Shaping a nanobody against a Pseudomonas aeruginosa Hpt domain-containing protein

Target sequence: MEAITGGEPAALQRLLETLLASSRDDRTRLAELLELADLQGVAELAHRIKGAARVVGSSLLVESCSCLEKACQNPSESSERIANLASSLEGRLSAFEISISTELAKL

Starting nanobody (VHH) sequence: QVQLVESGGGSVQAGGSLRLSCAASGKTFSIYVMGWFRQAPGKEREGVAALTSSGLFTYYADSVKGRFTVSLDNAKNTVYLQMNSLKPEDTALYYCAASTKPGVRRLLRGSADYWGQGTQVTVSA

In silico complex, binder last:
């Protein structure tokens, strides 16, 4: 994170806030798509989150997104398993937000 | 220049609630963090709560966590402090503060560029 911003505290605060807002939006959108039973939408969201997770270096988010994306694309997949994977992704996004909040508090 | 004006102070009984407001004006685009401090008679001024100027991240002193909520209304350039479950030890003069440098913890240690005049909160047993 610091290397990306060049070490400037103001730029770091802005980056961390952007990551926090994006993660909160992703959790909200995930819940909306699941309520609509829009599995294609869920897969597309997971794919986008996976891309962002790679940029910030979160292997746990990458794996969670990959599992959910694949499950949503598998016609044989049970709705129960998809719900469990979505719940797991929601939890990892929450944990990511806690880590971002910890970094914001260090400033 | 940034000017901060607090309002909403008053007297309440223990267990009651108050909402303080801090209206910001001037070059508010230069502000990275804003927060609330309080000073009781005979005591050191202490940081209570802070937020980033976007409103996206908030931070609280342990003594008020779970009871106080800081928030921002961007349209009005106004920061609020919602105080619930008030106790007599919350009695103090409450100040709004802001900084042109980032960091909510740095602000709460007292590193602020702008201060309001203060608004009195009195909590009766």
């Amino acid at each position: 994170m610091e290397a990306i911003t060049g070490g400037e505290p103001a730029a770091l605060q802005r980056l961390l806030e952007t990551l926090l807002a994006s993660s909160r939006d992703d959790r909200t959108r995930l819940a909306e798509l699941l309520e609509l039973a829009d599995l294609q939408g869920v897969a597309e969201l997971a794919h986008r989150i996976k891309g962002a997770a790679r940029v910030v270096g979160s292997s746990l988010l990458v794996e969670s997104c990959s599992c959910l994306e694949k499950a949503c694309q598998n016609p044989s997949e049970s709705s129960e398993r998809i719900a469990n994977l979505a719940s797991s992704l929601e939890g990892r996004l929450s944990a990511f937000e806690i880590s971002i909040s910890t970094e914001l508090a260090k400033l | 220049q940034v000017q901060l004006v607090e309002s909403g102070g008053g007297s309440v009984q223990a267990g009651g609630s108050l909402r303080l407001s801090c209206a910001a004006s001037g070059k508010t685009f230069s502000i990275y963090v804003m927060g609330w401090f309080r000073q009781a008679p005979g005591k050191e001024r202490e940081g209570v709560a802070a937020l980033t100027s976007s409103g996206l991240f908030t931070y609280y002193a342990d003594s008020v966590k779970g009871r106080f909520t800081v928030s921002l209304d961007n349209a009005k350039n106004t920061v609020y402090l919602q105080m619930n479950s008030l106790k007599p030890e919350d009695t103090a003069l409450y100040y709004c503060a802001a900084s042109t440098k980032p960091g909510v913890r740095r602000l709460l240690r007292g590193s602020a560029d702008y201060w309001g005049q203060g608004t009195q909160v009195t909590v009766s047993a």

The site on this Hpt domain-containing protein is mostly helical, spanning target residues P9 to R24 and S101 to L107. All three nanobody CDR loops reach it. Numbering is sequential along each chain, not an antibody scheme, and every mutation is in the binder. Structures and outcomes here are computed predictions, not assay results.

Problem: Binder L56, in CDR2, rests against target E17 and A21, with a backbone hydrogen bond to R24. Give me a call on L56->V: keep, cut, or indifferent?

Solution: Keep; predicted binding improves, making this the current lead. Valine preserves those contacts and adds target L20. Its compact, branched side chain probably nestles better against this partly nonpolar patch.

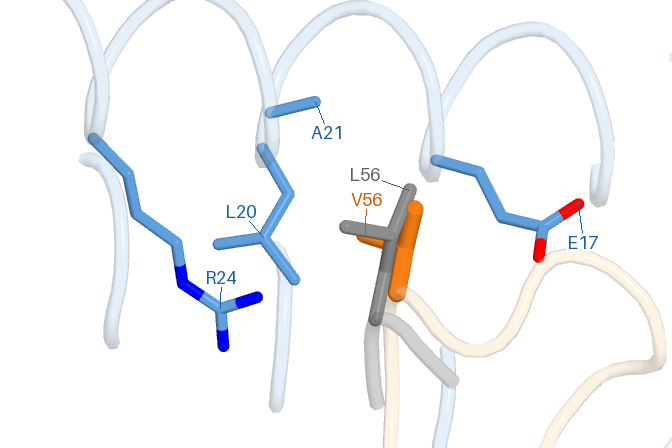
L56->V, with the old side chain gray, the new one orange, and target E17, L20, A21 and R24 blue. Each close-up shows one of several predicted models, with close polar atoms joined by dashes; a bond that most other predictions lack is treated as absent in the text.

Problem: Binder T52, in CDR2, lies against target Q13 and E17 and hydrogen-bonds to E17. Could you tell me whether T52->S improves affinity?

Solution: No, predicted affinity drops sharply, and no reliable binding arrangement emerges. Serine keeps the hydroxyl, so threonine's methyl group may be needed for packing or for orienting that bond.

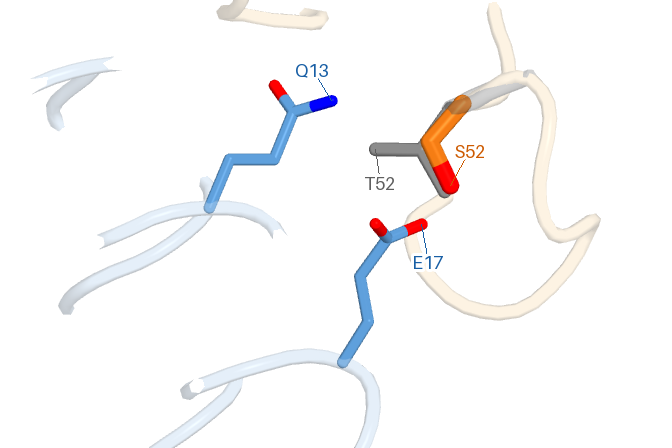
T52->S, overlaid on the earlier pose, beside target Q13 and E17.

Problem: Binder T52 meets target Q13 and E17, V56 meets E17, L20, A21 and R24, and Y59 touches A105. What do T52->I, V56->N and Y59->F together do to the strength of the complex?

Solution: They weaken it greatly in the model, leaving the pose uncertain. Two hydroxyls vanish and a nonpolar contact turns polar, but the blame cannot be divided.

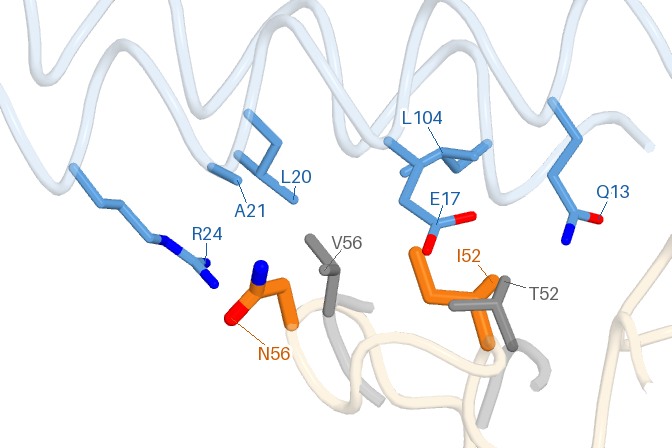
V56->N and T52->I near target Q13, E17, L20, A21 and R24.

Problem: Binder Y59, in CDR2, leans on target A105. Would Y59->T hurt the binder's grip?

Solution: Yes, predicted binding weakens severely, with no dependable pose. Losing the ring's contact may matter in this particular lead, though that does not establish a general need for tyrosine.

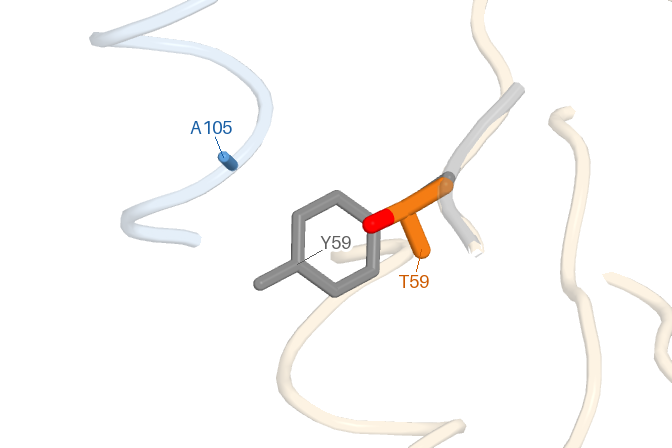
Y59->T, overlaid on the earlier pose, beside target A105.

Problem: Binder F57, in CDR2, sits against target L20, S101, L104 and A105. Would you kindly tell me whether F57->Y is a gain or a loss?

Solution: Seemingly a loss in predicted binding. Tyrosine keeps target L20, S101 and L104, but both it and binder Y59 lose A105. The added hydroxyl probably shifts the ring on this largely nonpolar surface.

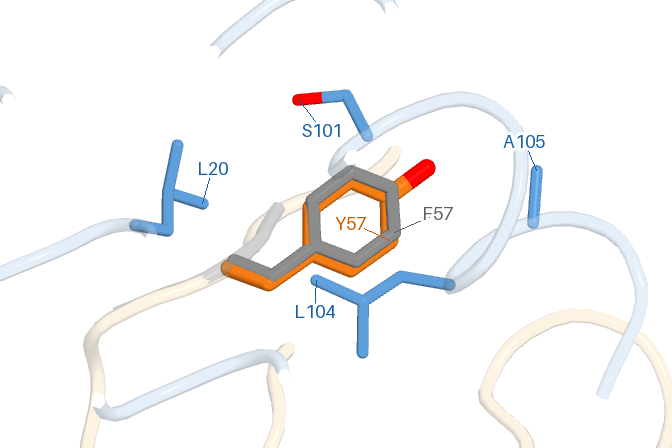
F57->Y among target L20, S101, L104 and A105.

Problem: In CDR1, binder Y32 touches target A10 and hydrogen-bonds to R14 and, through backbone, Q13, while V33 grazes Q13. In CDR3, R105 brushes target A105 and L107. What is your call on Y32->L, V33->A and R105->I: keep, cut, or indifferent?

Solution: Cut; predicted binding worsens greatly, and the placement becomes unreliable. With two loops altered at once, no single cause can be identified.

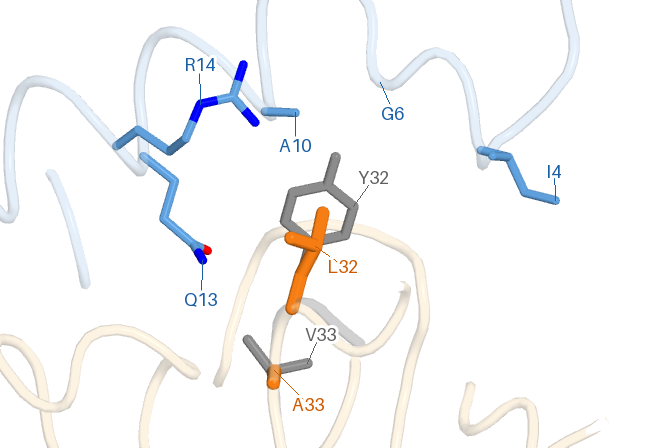
Y32->L and V33->A, overlaid on the earlier pose, near target A10, Q13 and R14.

Problem: Binder V33 makes only glancing contact with target Q13. I'd be obliged to know whether V33->P improves affinity.

Solution: No, computed affinity falls steeply, without a convincing pose. So faint a contact hardly explains this. Proline restricts the backbone and lacks an amide hydrogen, so it may distort the loop's base.

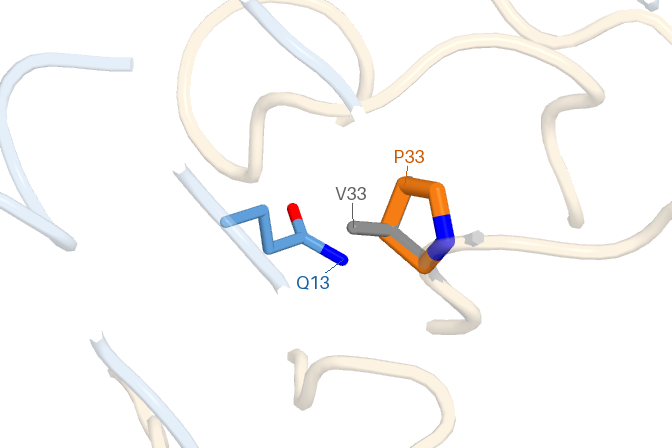
V33->P, overlaid on the earlier pose, beside target Q13.

Problem: Binder G103, in CDR3, makes a backbone hydrogen bond to target Q13. What does G103->Y do to the strength of the complex?

Solution: It weakens the modelled complex drastically, and no trustworthy pose remains. Glycine probably allows a close approach or backbone bend that a bulky ring prevents.

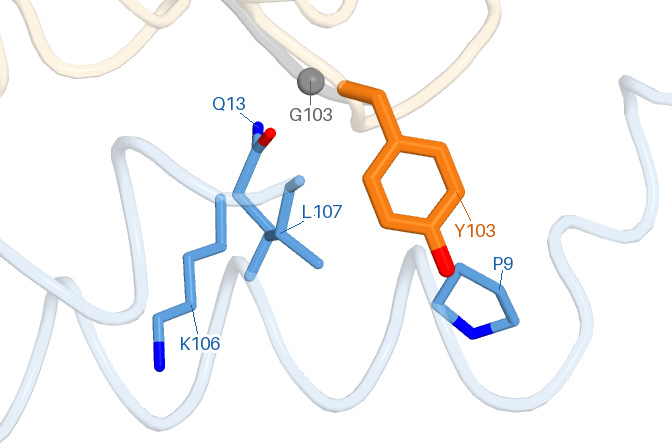
G103->Y, overlaid on the earlier pose, near target P9, Q13, K106 and L107.

Problem: Binder Y32 rests on target A10, with hydrogen bonds to R14 and, through backbone, Q13. Would Y32->M hurt the grip?

Solution: No, it improves predicted binding and joins the current lead. Methionine keeps the target A10 contact and Q13 bond, while the R14 bond proves dispensable. A flexible, nonpolar chain may settle more easily against the small alanine.

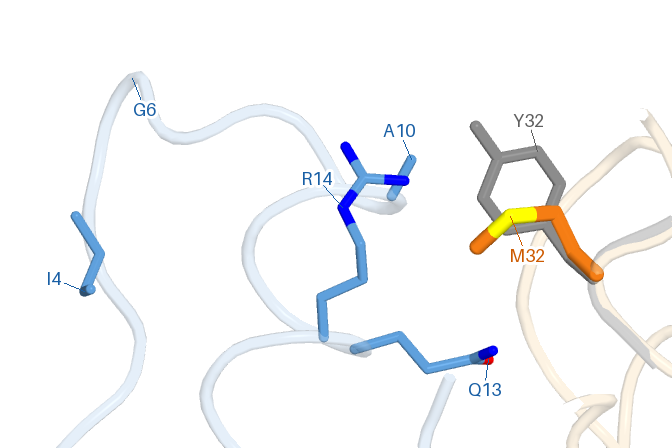
Y32->M near target A10, Q13 and R14.

Problem: Binder V33 skims target Q13, S54 in CDR2 hydrogen-bonds to E17, and F57 covers L20, S101, L104 and A105. Are V33->Q, S54->A and F57->Y together a gain or a loss?

Solution: Seemingly a large loss in predicted binding, with no settled pose. F57->Y was already unfavorable alone, and alanine cannot make serine's bond to target E17, but their shares are unknown.

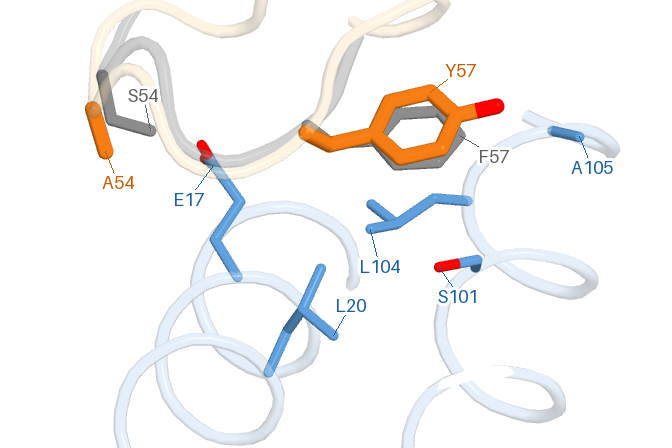
F57->Y and S54->A near target E17, L20, S101, L104 and A105.

Problem: Binder F29 and I31, in CDR1, have no consistent target contact, while Y59 touches target A105. Give me a call on F29->G, I31->T and Y59->T: keep, cut, or indifferent?

Solution: Keep; predicted binding improves, and all three enter the current lead. None of the new residues holds a steady contact, so contacts do not explain the gain. Y59->T was very costly alone, before M32 was present, so its effect apparently depends on the surrounding sequence.

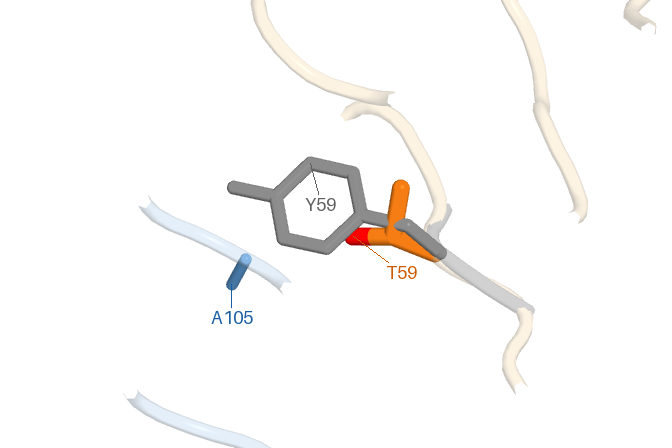
Y59->T beside target A105.

Problem: Binder T52 presses on target Q13 and E17, hydrogen-bonding to the latter. Could you tell me whether T52->I alone improves affinity?

Solution: No, predicted affinity drops. Isoleucine keeps the packing and reaches target L104, but loses the E17 bond. Taken with the serine result, this suggests the position needs both threonine's branched shape and its hydroxyl.

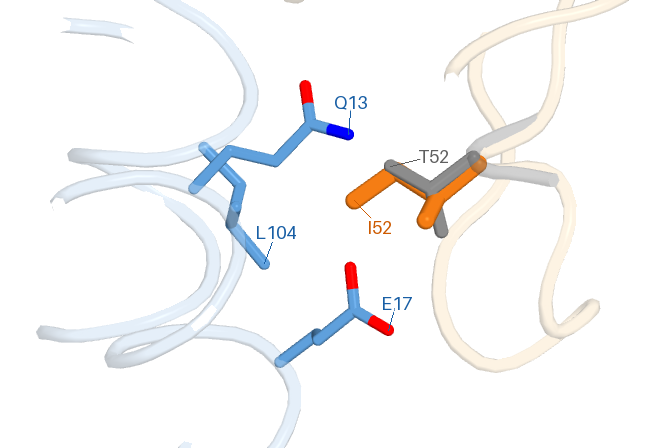
T52->I among target Q13, E17 and L104.

Problem: Binder T52 and G103 hydrogen-bond to target E17 and Q13 respectively, and F57 lies on the patch around L104. What do T52->L, F57->W and G103->H do to the strength of the complex?

Solution: They weaken it greatly in the prediction, which finds no secure placement. All three add bulk, so crowding is plausible, as is the missing hydroxyl at binder position 52.

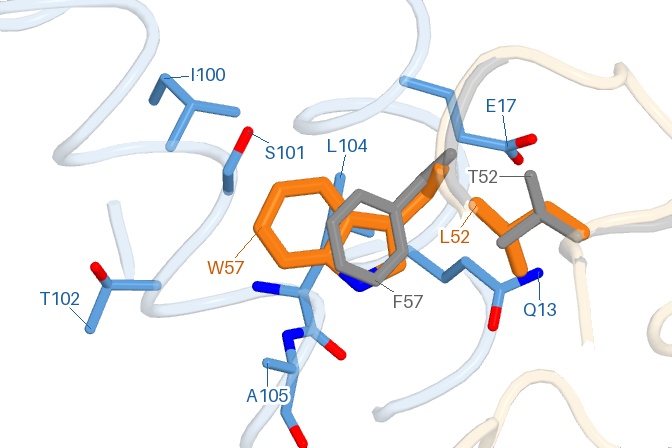
F57->W and T52->L, overlaid on the earlier pose, near target Q13, E17, S101, L104 and A105.

Problem: Binder T52 and S54 both hydrogen-bond to target E17, while F57 contacts L20, S101, L104 and A105. Would T52->I, S54->N and F57->V hurt the grip?

Solution: Yes, predicted binding weakens severely, and the pose is doubtful. Removing both hydroxyls and the ring probably compounds the cost seen with T52->I alone.

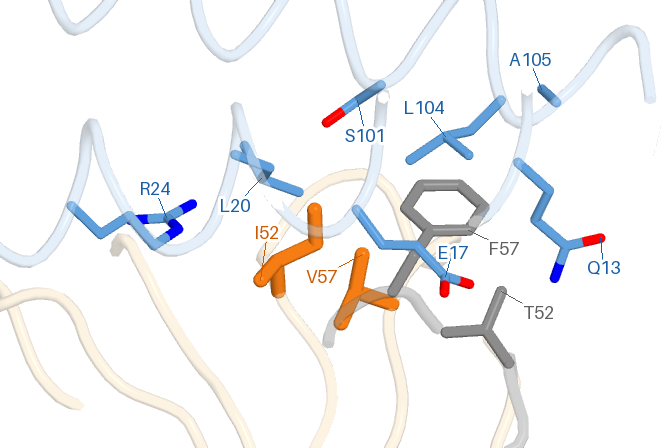
F57->V and T52->I near target Q13, E17, L20, L104 and A105.

Problem: Binder F57 covers the patch around target L104. Binder R105 now leans on target K106, and both it and binder R106 form backbone-to-backbone hydrogen bonds with target L107. Are F57->W, R105->Q and R106->G a gain or a loss?

Solution: Seemingly a heavy loss in computed binding, with no credible pose. The larger ring may fit poorly, or CDR3 may loosen without its arginines; this candidate cannot separate the two.

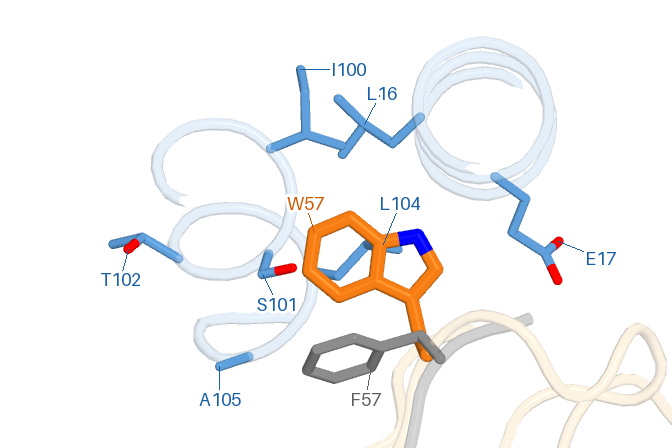
F57->W, overlaid on the earlier pose, near target E17, S101, L104 and A105.

Problem: Binder S54 hydrogen-bonds to target E17. What is your call on S54->F: keep, cut, or indifferent?

Solution: Cut; predicted binding worsens greatly. Phenylalanine only grazes target E17, and the bond disappears. A nonpolar ring is likely a poor substitute for a small hydroxyl beside a carboxylate.

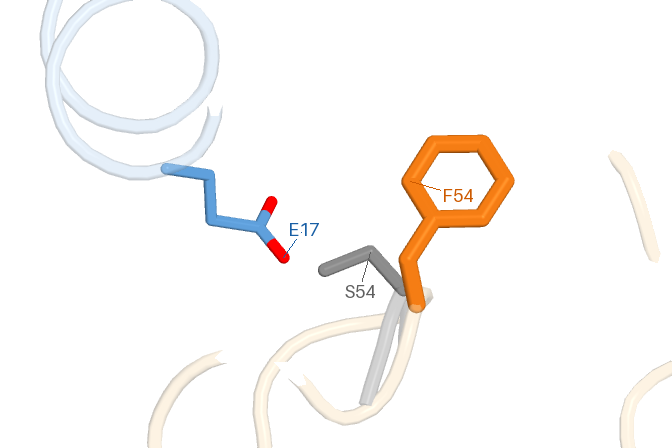
S54->F beside target E17.

Problem: Binder G103 bonds through backbone to target Q13, as binder R105 and R106 do to target L107, and R105 also touches target K106. I'd be obliged to know whether G103->L, R105->T and R106->K improve affinity.

Solution: No, expected affinity plunges, and the placement is uncertain. Bulk at binder position 103 is a suspect, given the tyrosine result, but either arginine mutation could contribute.

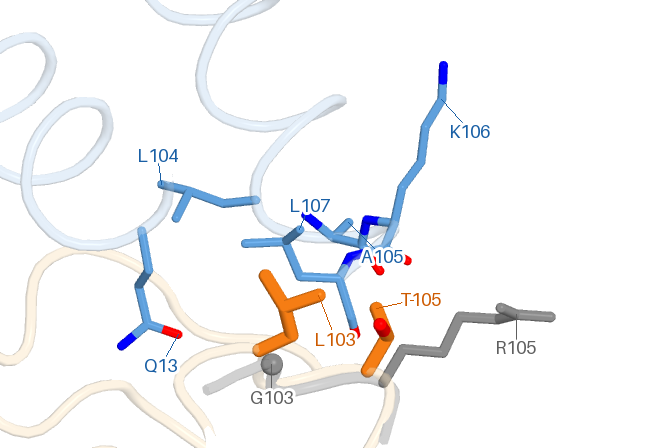
G103->L and R105->T, overlaid on the earlier pose, near target Q13, A105, K106 and L107.

Problem: Binder F57 rests on target L20, S101, L104 and A105. What does F57->I do to the strength of the complex?

Solution: It weakens the predicted complex greatly, leaving no reliable pose. Isoleucine is also nonpolar, so the patch probably needs a broad, flat ring, which would explain why tyrosine costs less.

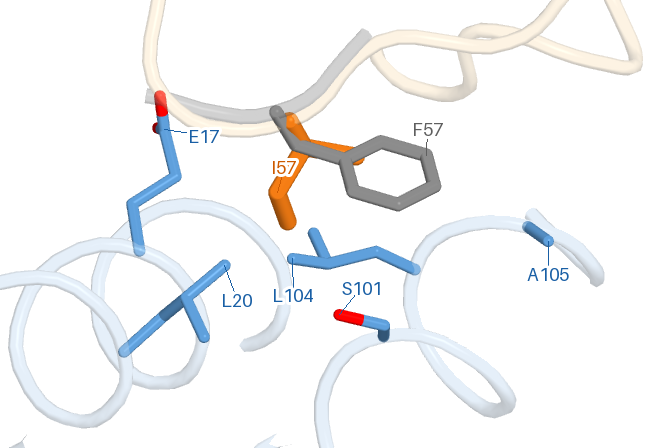
F57->I, overlaid on the earlier pose, near target L20, S101, L104 and A105.

The best design carries F29->G, I31->T, Y32->M, L56->V and Y59->T. It is predicted to bind far better than the start, with a confidently modelled interface.

Final sequence: QVQLVESGGGSVQAGGSLRLSCAASGKTGSTMVMGWFRQAPGKEREGVAALTSSGVFTTYADSVKGRFTVSLDNAKNTVYLQMNSLKPEDTALYYCAASTKPGVRRLLRGSADYWGQGTQVTVSA

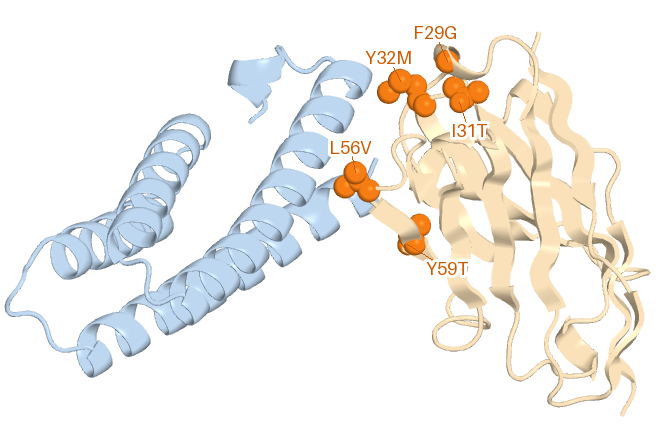
The final complex, with the target pale blue, the binder pale orange, and side chains that differ from the start as orange spheres.

The predictions favor a binder that offers target E17 small hydroxyl side chains, from T52 and S54. They favor compact, nonpolar V56 against target L20 and A21, and the plain aromatic ring of F57 across target L20, S101, L104 and A105. Flexible M32 suits target A10 and Q13, and tiny G103 suits the backbone bond to Q13. Binder P102 also packs against target P9, A10 and Q13, while binder R105 and R106 hold target L107 through backbone, though none of these three is tested alone.

The predictions argue against replacing the hydroxyls that meet target E17, trimming binder T52 to serine, trading F57 for tyrosine or isoleucine, adding bulk at 103, or placing proline at 33. Threonine at binder position 59 is favored only in company with the CDR1 mutations.